# Side-chain swaps in a minibinder against a bacteriocin immunity protein

Target, bacteriocin immunity protein: MVGMAEPNLESLIKDLYNHARHDLSEDLVAALLETAKKLPTTNEQLQAVRLSGLVNRELLLNPKHPAPELLNLARFIKREEAKYRGTATSALMYEELFKML

Starting binder: DAIDTLKKVAKKFKKAGDEEAVEFAERLIESFKENDEINEEVIEILAESVEDLIDNGELEKAHKYLRFILEVLQ

A model of the two together, with the target as the first chain:
């Protein structure tokens, strides 16, 4: 009996919100909630890519003690981004991050 | 493995002729080695993000982001 499911964006967002939201910036928390609301009706991979910049920023804000759930989400996002390498979708990666530069 | 990723980044910038970004990558490697409190997976993910930008043809964005990472972490 296989009782193991691959992590998906919804479960990763729930884990991060439930376990670590008080350690996260308000911008990321708001983005997690908005993403959770949109997931039933939107493309999961596009939603993951849109989180990339805020997740990178959050890692930079706490490089010594990142929440394990943040690292899990970040790795999922990196896997999804690899699928879009060289496509028009790749231009959306890090949009939020570069607004701040 | 964060250092290996940063070395890949430096090599790719060197092939592109951006020696300033090569210096940024080398300085980030040194900063990481000197500060053992920085989580290696964080650096690896950030470096992979720089590498992804390079691989997608976004050399100027990759350069800008690498500089920003170095400024924040030093």
């Amino acid at each position: 009996m296989v009782g193991m499911a691959e992590p998906n964006l919804e479960s990763l967002i729930k884990d991060l919100y439930n376990h670590a939201r008080h350690d996260l910036s308000e911008d990321l928390v708001a983005a997690l909630l908005e993403t959770a609301k949109k997931l039933p009706t939107t493309n999961e991979q596009l939603q993951a890519v849109r989180l990339s910049g805020l997740v990178n920023r959050e890692l930079l804000l706490n490089p010594k003690h990142p929440a394990p759930e943040l690292l899990n989400l970040a790795r999922f996002i990196k896997r999804e981004e690899a699928k879009y390498r060289g496509t028009a979708t790749s231009a959306l990666m890090y949009e939020e991050l570069f607004k701040m530069l | 493995d964060a250092i290996d990723t940063l070395k890949k980044v430096a090599k790719k910038f060197k092939k592109a002729g951006d020696e300033e970004a090569v210096e940024f990558a080398e300085r980030l490697i040194e900063s990481f080695k000197e500060n053992d409190e920085i989580n290696e997976e964080v650096i690896e993910i950030l470096a992979e993000s720089v590498e992804d930008l390079i691989d997608n043809g976004e050399l100027e964005k990759a350069h800008k982001y690498l500089r920003f990472i170095l400024e924040v972490l030093q």

All structures and binding effects described here are computed predictions, and none has been measured.

## The loop and the helices beside it

Variant 1 makes the binder swaps E37D+K64R. In the starting design, loop residue Glu37 forms a salt bridge with target Lys64. The binder's own Lys64, in helix 4, lies against target Phe98 and Leu101 and hydrogen-bonds to the latter's backbone. The modelled interaction is essentially unchanged, so the starting design remains the current lead. Asp37 keeps the salt bridge, while Arg64 touches only Phe98, suggesting that the backbone bond is dispensable.

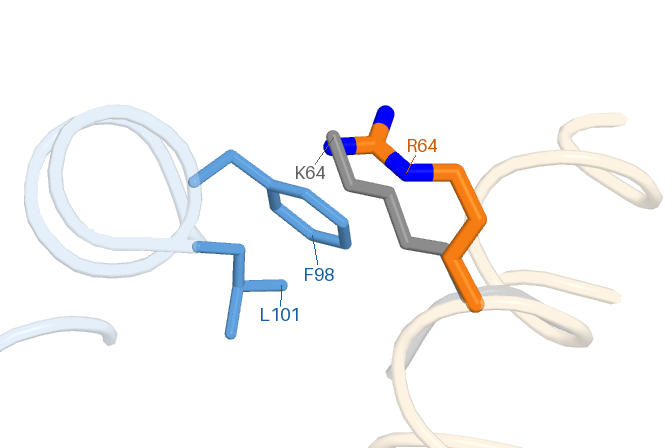
K64R beside target Phe98 and Leu101, with the old side chain gray, the new one orange and target residues blue. Each close-up shows one of several predicted models, with close polar atoms joined by dashes; a bond that most other predictions lack is treated as absent in the text.

Variant 2, E37Y+S49W+K64V, changes the same two positions plus Ser49 in helix 3, which hydrogen-bonds to target Asn56, Lys78 and Tyr94. The modelled interaction gets much weaker. Trp49 contacts target Asn56, Ile77 and Lys78 and bonds to Glu81, but the serine's hydrogen bonds are gone. Tyr37 cannot form the salt bridge, and Val64 makes no lasting contact. Putting a bulky ring into a polar network may account for part of the loss.

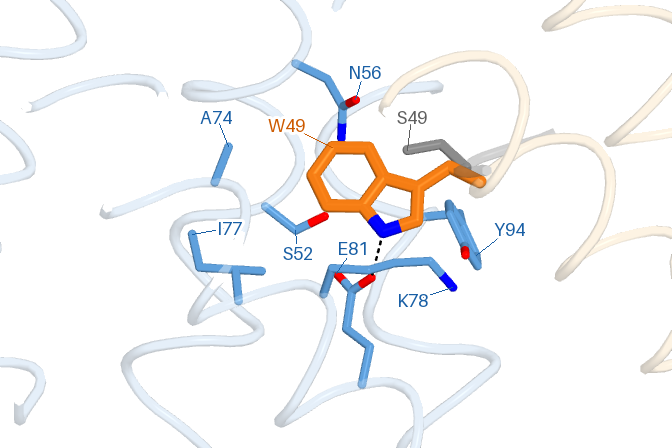
S49W among target Asn56, Ile77, Lys78, Glu81 and Tyr94.

In variant 3, E37L+V42F replaces the loop's acid and Val42, which sits in helix 3 against target Leu59, Pro63 and Pro66. A far weaker modelled interaction results. The binder can no longer be placed reliably, so its new contacts are unknown. Phenylalanine may be too large for the valine's niche, and leucine offers no charge to target Lys64.

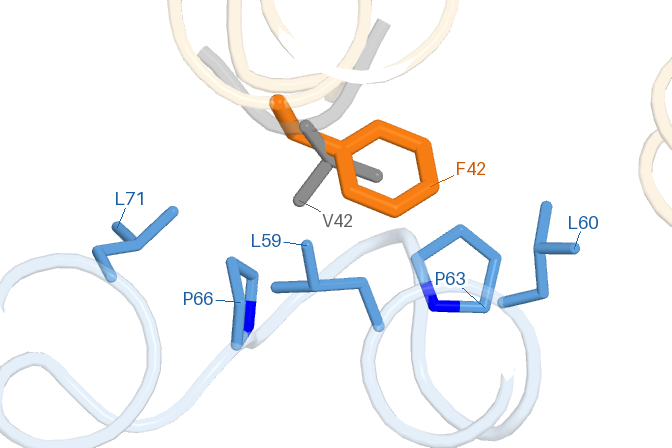
V42F with target Leu59, Pro63 and Pro66.

Variant 4 is E37D+D52N+K61E. Besides the loop acid, it alters Asp52, which pairs with target Lys78 and Arg85 but lies near the like-charged Glu81, and Lys61, which rests on target Phe98. The modelled interaction stays about level, and the swaps are not kept. Asn52 hydrogen-bonds to target Glu81 and Arg85, Glu61 only grazes Phe98, and Asp37 makes no salt bridge here. Relief of repulsion may offset the lost charge pairs.

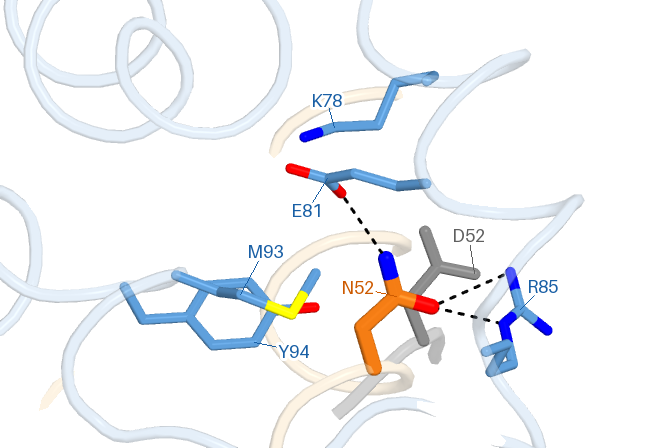
D52N near target Lys78, Glu81, Arg85 and Tyr94.

Variant 5, E37Y+E41D+Y65I, again changes the partner of target Lys64. Binder Glu41 touches target Leu71 and pairs with Arg75, while binder Tyr65 hydrogen-bonds to target Asn56 and covers Leu97 and Phe98. The modelled interaction weakens. Asp41 retains its salt bridge, but Tyr37 has none. Ile65 reaches target Leu97 and Leu101 while giving up Asn56 and Phe98, plausibly a cost of losing both hydroxyl and ring.

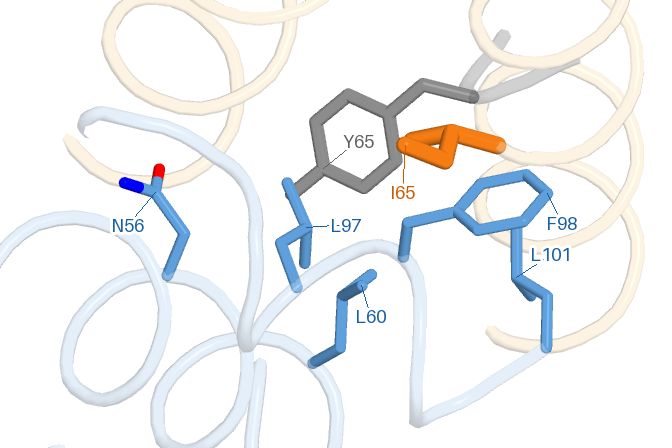
Y65I with target Asn56, Leu97, Phe98 and Leu101.

## The face of helix 3

Variant 6 carries E37D+L46N, shortening the loop acid and replacing Leu46, which lies against target Asn56 and Leu60. The modelled interaction gets stronger, and this becomes the current lead. Asp37 holds the salt bridge. Asn46 keeps both of leucine's neighbors and adds a hydrogen bond to the backbone of target Asn56, while binder Asp52 gains one to target Tyr94. An amide of roughly leucine's size may suit this partly polar spot, although neither swap is tested alone.

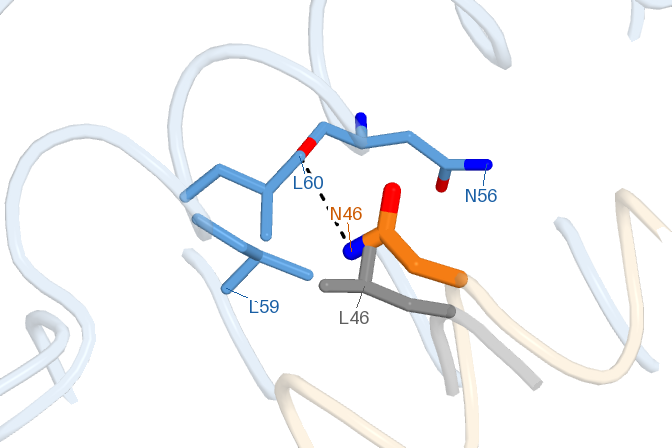
L46N beside target Asn56, Leu59 and Leu60.

Variant 7, N46K+E48D, replaces that backbone-bonded asparagine along with Glu48, which just brushes target Lys78. The modelled interaction weakens sharply. No dependable arrangement of the complex emerges. A long, charged lysine may fit poorly beside target Leu60, though aspartate could also destabilize helix 3.

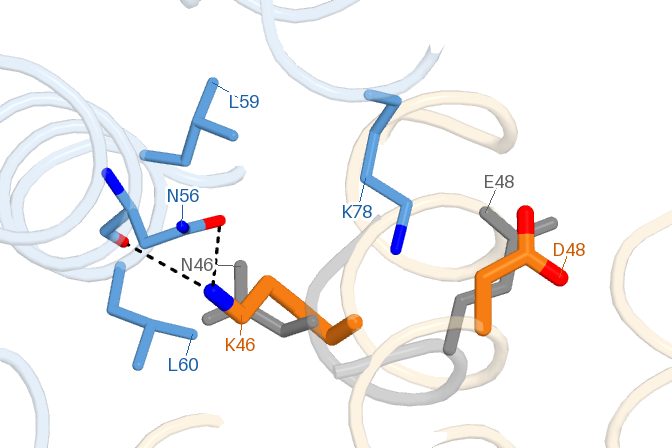
N46K+E48D with target Asn56, Leu59, Leu60 and Lys78.

Variant 8 introduces I45R+K64F. In the current lead, Ile45 contacts target Leu59 and Lys78, and binder Lys64 touches target Leu101. The result is a much weaker modelled interaction, with no trustworthy binding geometry. Arginine would bring positive charge to a nonpolar contact next to target Lys78, a likely mismatch that cannot be separated from the second swap.

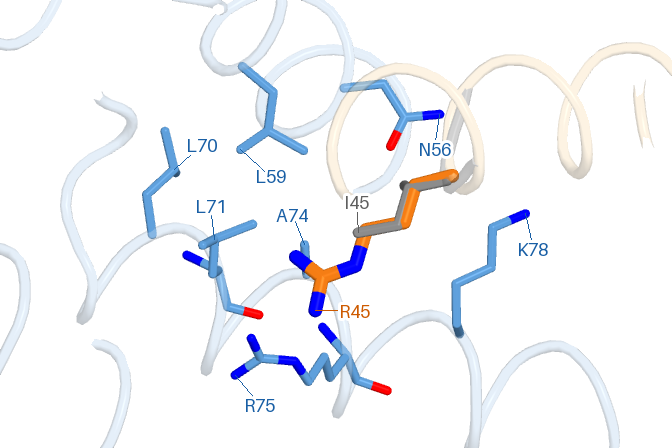
I45R, laid onto the earlier design's pose, near target Leu59, Ala74, Arg75 and Lys78.

Variant 9 combines E40D+D52N+V72M. Glu40 has no persistent target contact, Asp52 sits among target Lys78, Glu81, Arg85 and Tyr94, and Val72 in helix 4 touches target Leu60. The modelled interaction strengthens, and all three swaps join the current lead. Asp40 still has no regular partner. Asn52 hydrogen-bonds to target Arg85 and Tyr94 without repelling Glu81, and Met72 spans target Leu60 and Leu61. Broader nonpolar contact and less repulsion could both help, but D52N also appears in the neutral variant 4, so the credit is unresolved.

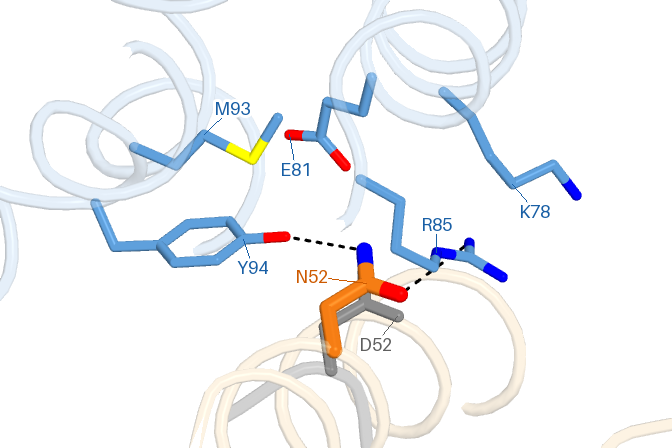
D52N among target Lys78, Glu81, Arg85 and Tyr94.

## Around target Asn56 and Leu60

Variant 10 is N39G+Y65L. Loop residue Asn39 touches target Pro66 and shares a backbone hydrogen bond with Pro63, while Tyr65 links target Asn56, Leu97 and Phe98. Here the modelled interaction gets weaker. Gly39 preserves the backbone bond but loses Pro66. Leu65 only skims Leu97 and Phe98 and cannot bond to target Asn56. Both the missing tyrosine and a more flexible loop could contribute.

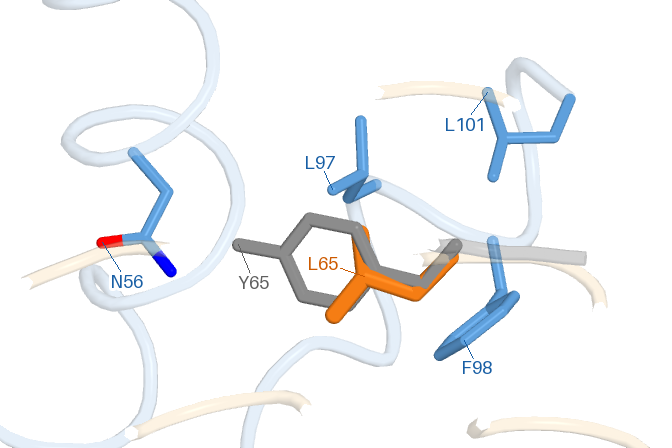
Y65L beside target Asn56, Leu97, Phe98 and Leu101.

In variant 11, I45L+N46A alters neighbors in helix 3 that together contact target Asn56, Leu59, Leu60 and Lys78. The modelled interaction comes out far weaker. Leu45 retains only Lys78, and Ala46 scarcely reaches target Asn56, with no hydrogen bond. Binder Phe68 also loses target Leu60. Even these modest changes of shape appear to leave the center of the interface underfilled.

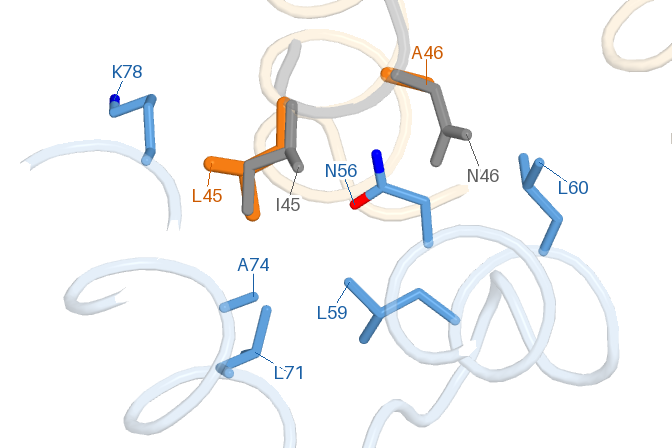
I45L+N46A with target Asn56, Leu59, Leu60 and Lys78.

Variant 12 makes the swaps E41Q+K64R+M72F. Glu41 pairs with target Arg75, binder Lys64 touches target Leu101, and Met72 lies across target Leu60 and Leu61. The modelled interaction loses strength. Phe72 keeps both leucines and Arg64 shifts to target Phe98, but Gln41 hardly meets target Leu71 or Arg75. The lost salt bridge is a reasonable suspect, since K64R is tolerated in variant 1, though the rigid ring at 72 may also matter.

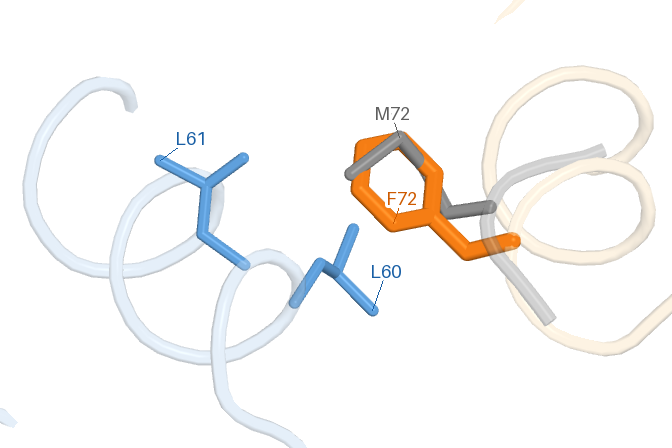
M72F against target Leu60 and Leu61.

## The target's Pro63 loop and Phe98 patch

Variant 13, N39V+L53I, replaces Asn39, beside target Pro63 and Pro66, and Leu53 in helix 3, which rests on target Tyr94 and Phe98. Little changes in the strength of the modelled interaction, and the current lead stays. Ile53 keeps both aromatic partners. Val39 loses the backbone bond and moves onto target Lys64, Asp37 loses its salt bridge, and binder Ile38 picks up target Pro66. The loop seems able to trade one set of contacts for another.

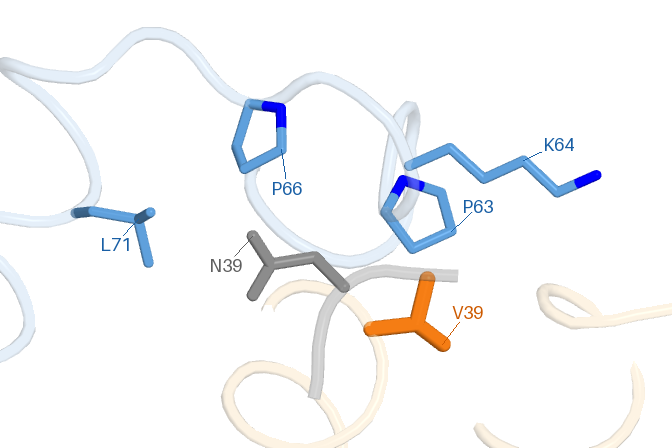
N39V near target Pro63, Lys64 and Pro66.

Variant 14 carries V42D+N46D+L73F. Val42 nestles among target Leu59, Leu60, Pro63 and Pro66, Asn46 bonds to the backbone of target Asn56, and Leu73 touches target Pro63. The modelled interaction becomes much weaker, and the binder's placement is too uncertain to read contacts. Burying two carboxylates against a largely nonpolar surface is probably costly, and aspartate cannot donate a hydrogen bond as asparagine does.

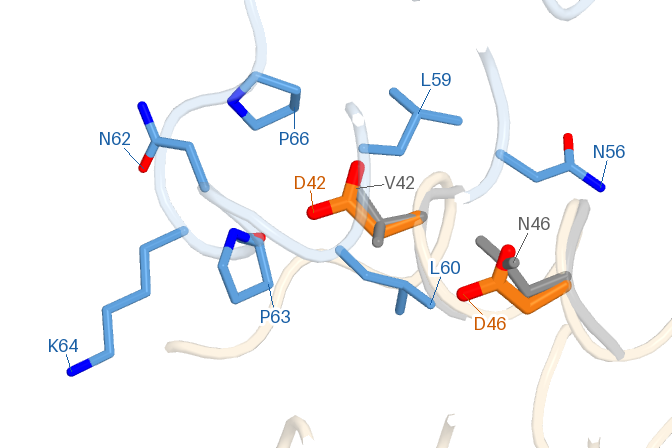
V42D+N46D, laid onto the earlier design's pose, with target Asn56, Leu59, Leu60, Pro63 and Pro66.

Variant 15 is I38E+N46K+K61N. Ile38 lightly brushes target Pro63 and Lys64, Asn46 sits against target Asn56 and Leu60, and Lys61 contacts target Phe98. The modelled interaction weakens greatly, leaving no reliable docked structure. Lysine at 46 is shared with variant 7, which adds to the suspicion that it fits badly without isolating its effect.

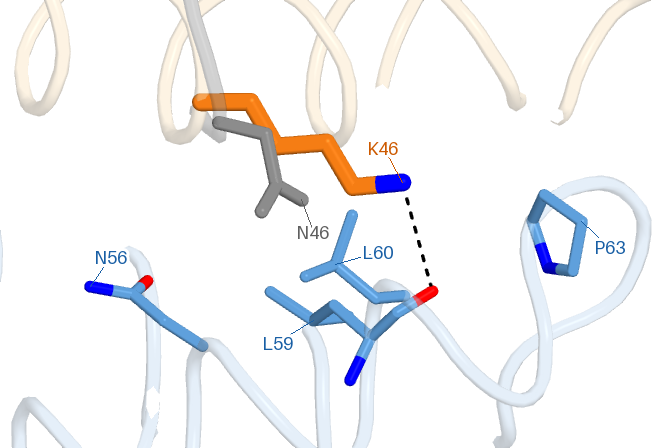
N46K beside target Asn56, Leu59, Leu60 and Pro63.

Variant 16, V22A+K61E+Y65L, changes Val22 in helix 2, which has no regular target partner, and two helix 4 residues that touch target Phe98. A weaker modelled interaction follows. Ala22 remains unengaged, and Glu61 still meets Phe98. Leu65 now touches target Tyr94 in place of Asn56, Leu97 and Phe98. As in variants 5 and 10, losing tyrosine's combined polar and aromatic contacts is a plausible cause.

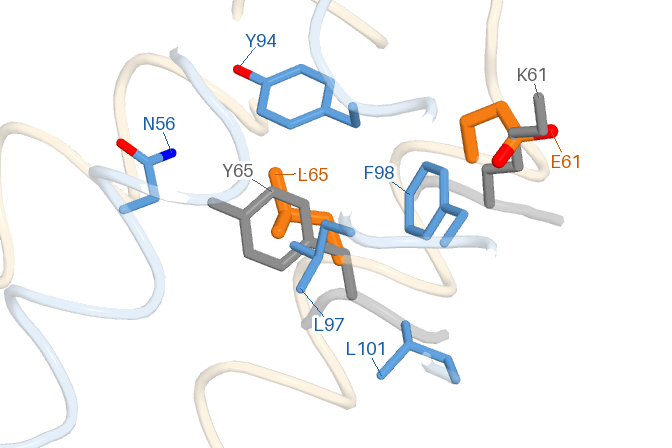
K61E+Y65L with target Asn56, Tyr94, Leu97 and Phe98.

Variant 17 introduces N39Y+V42I+E44K. Asn39 and Val42 both contact target Pro63 and Pro66, with the valine also on Leu59 and Leu60, while Glu44 makes no sustained contact. The modelled interaction holds about steady, and the swaps are not carried forward. Ile42 keeps the valine's partners except Leu60, Tyr39 lies against target Pro63 and Lys64, and Lys44 stays free. Asp37 loses its salt bridge, again suggesting an adaptable loop.

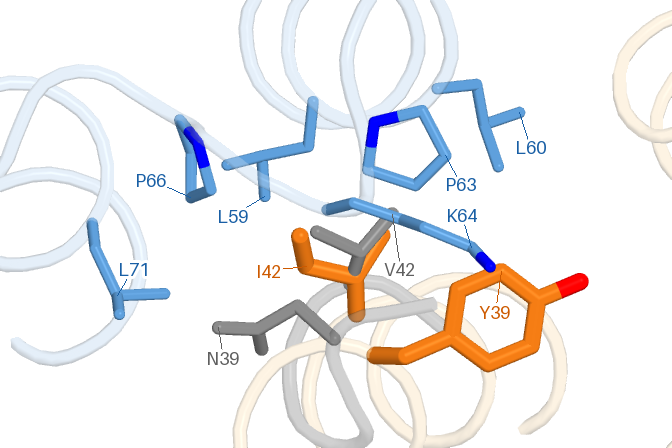
N39Y+V42I near target Leu59, Pro63, Lys64 and Pro66.

## The interface as a whole

The best design is variant 9, which differs from the start by E37D+E40D+L46N+D52N+V72M. Its modelled interaction is much stronger than the starting design's, and its interface is predicted with confidence.

Final binder: DAIDTLKKVAKKFKKAGDEEAVEFAERLIESFKENDDINDEVIEINAESVENLIDNGELEKAHKYLRFILEMLQ

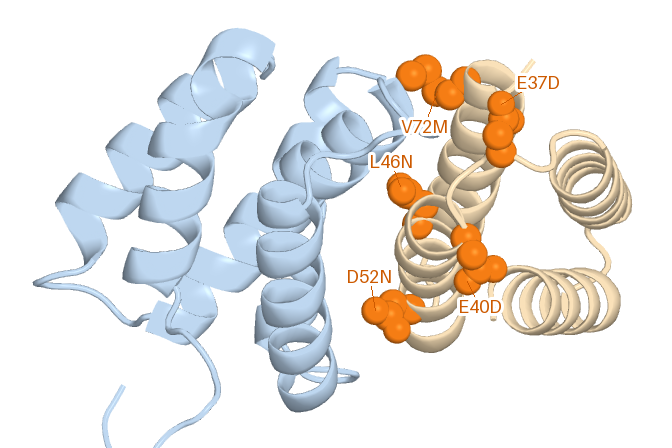
The final complex, with the target pale blue, the binder pale orange and side chains that differ from the start as orange spheres.

Because every variant combines swaps, preferences at single positions are inferences. The predictions favor a closely fitted nonpolar surface over target Leu59, Leu60, Leu61 and Pro63, built from valine or isoleucine at binder position 42, isoleucine at 45 and methionine at 72. Binder Phe68, Ile69 and Leu73 complete that surface, and leucine or isoleucine at 53 covers target Tyr94 and Phe98.

Around target Asn56, they favor neutral hydrogen-bonding side chains: binder Asn46, Ser49 and Tyr65. Toward the edges, an acid at 41 suits target Arg75, and asparagine at 52 is compatible with the mixed charges of target Glu81 and Arg85. Binder loop positions 37 and 39 appear more forgiving.

The predictions argue against charge at binder positions 42, 45 and 46, large rings at 42 and 49, and aliphatic replacements for Tyr65. They also disfavor reshaping Ile45 while trimming Asn46, which thins the contact at the center of the site.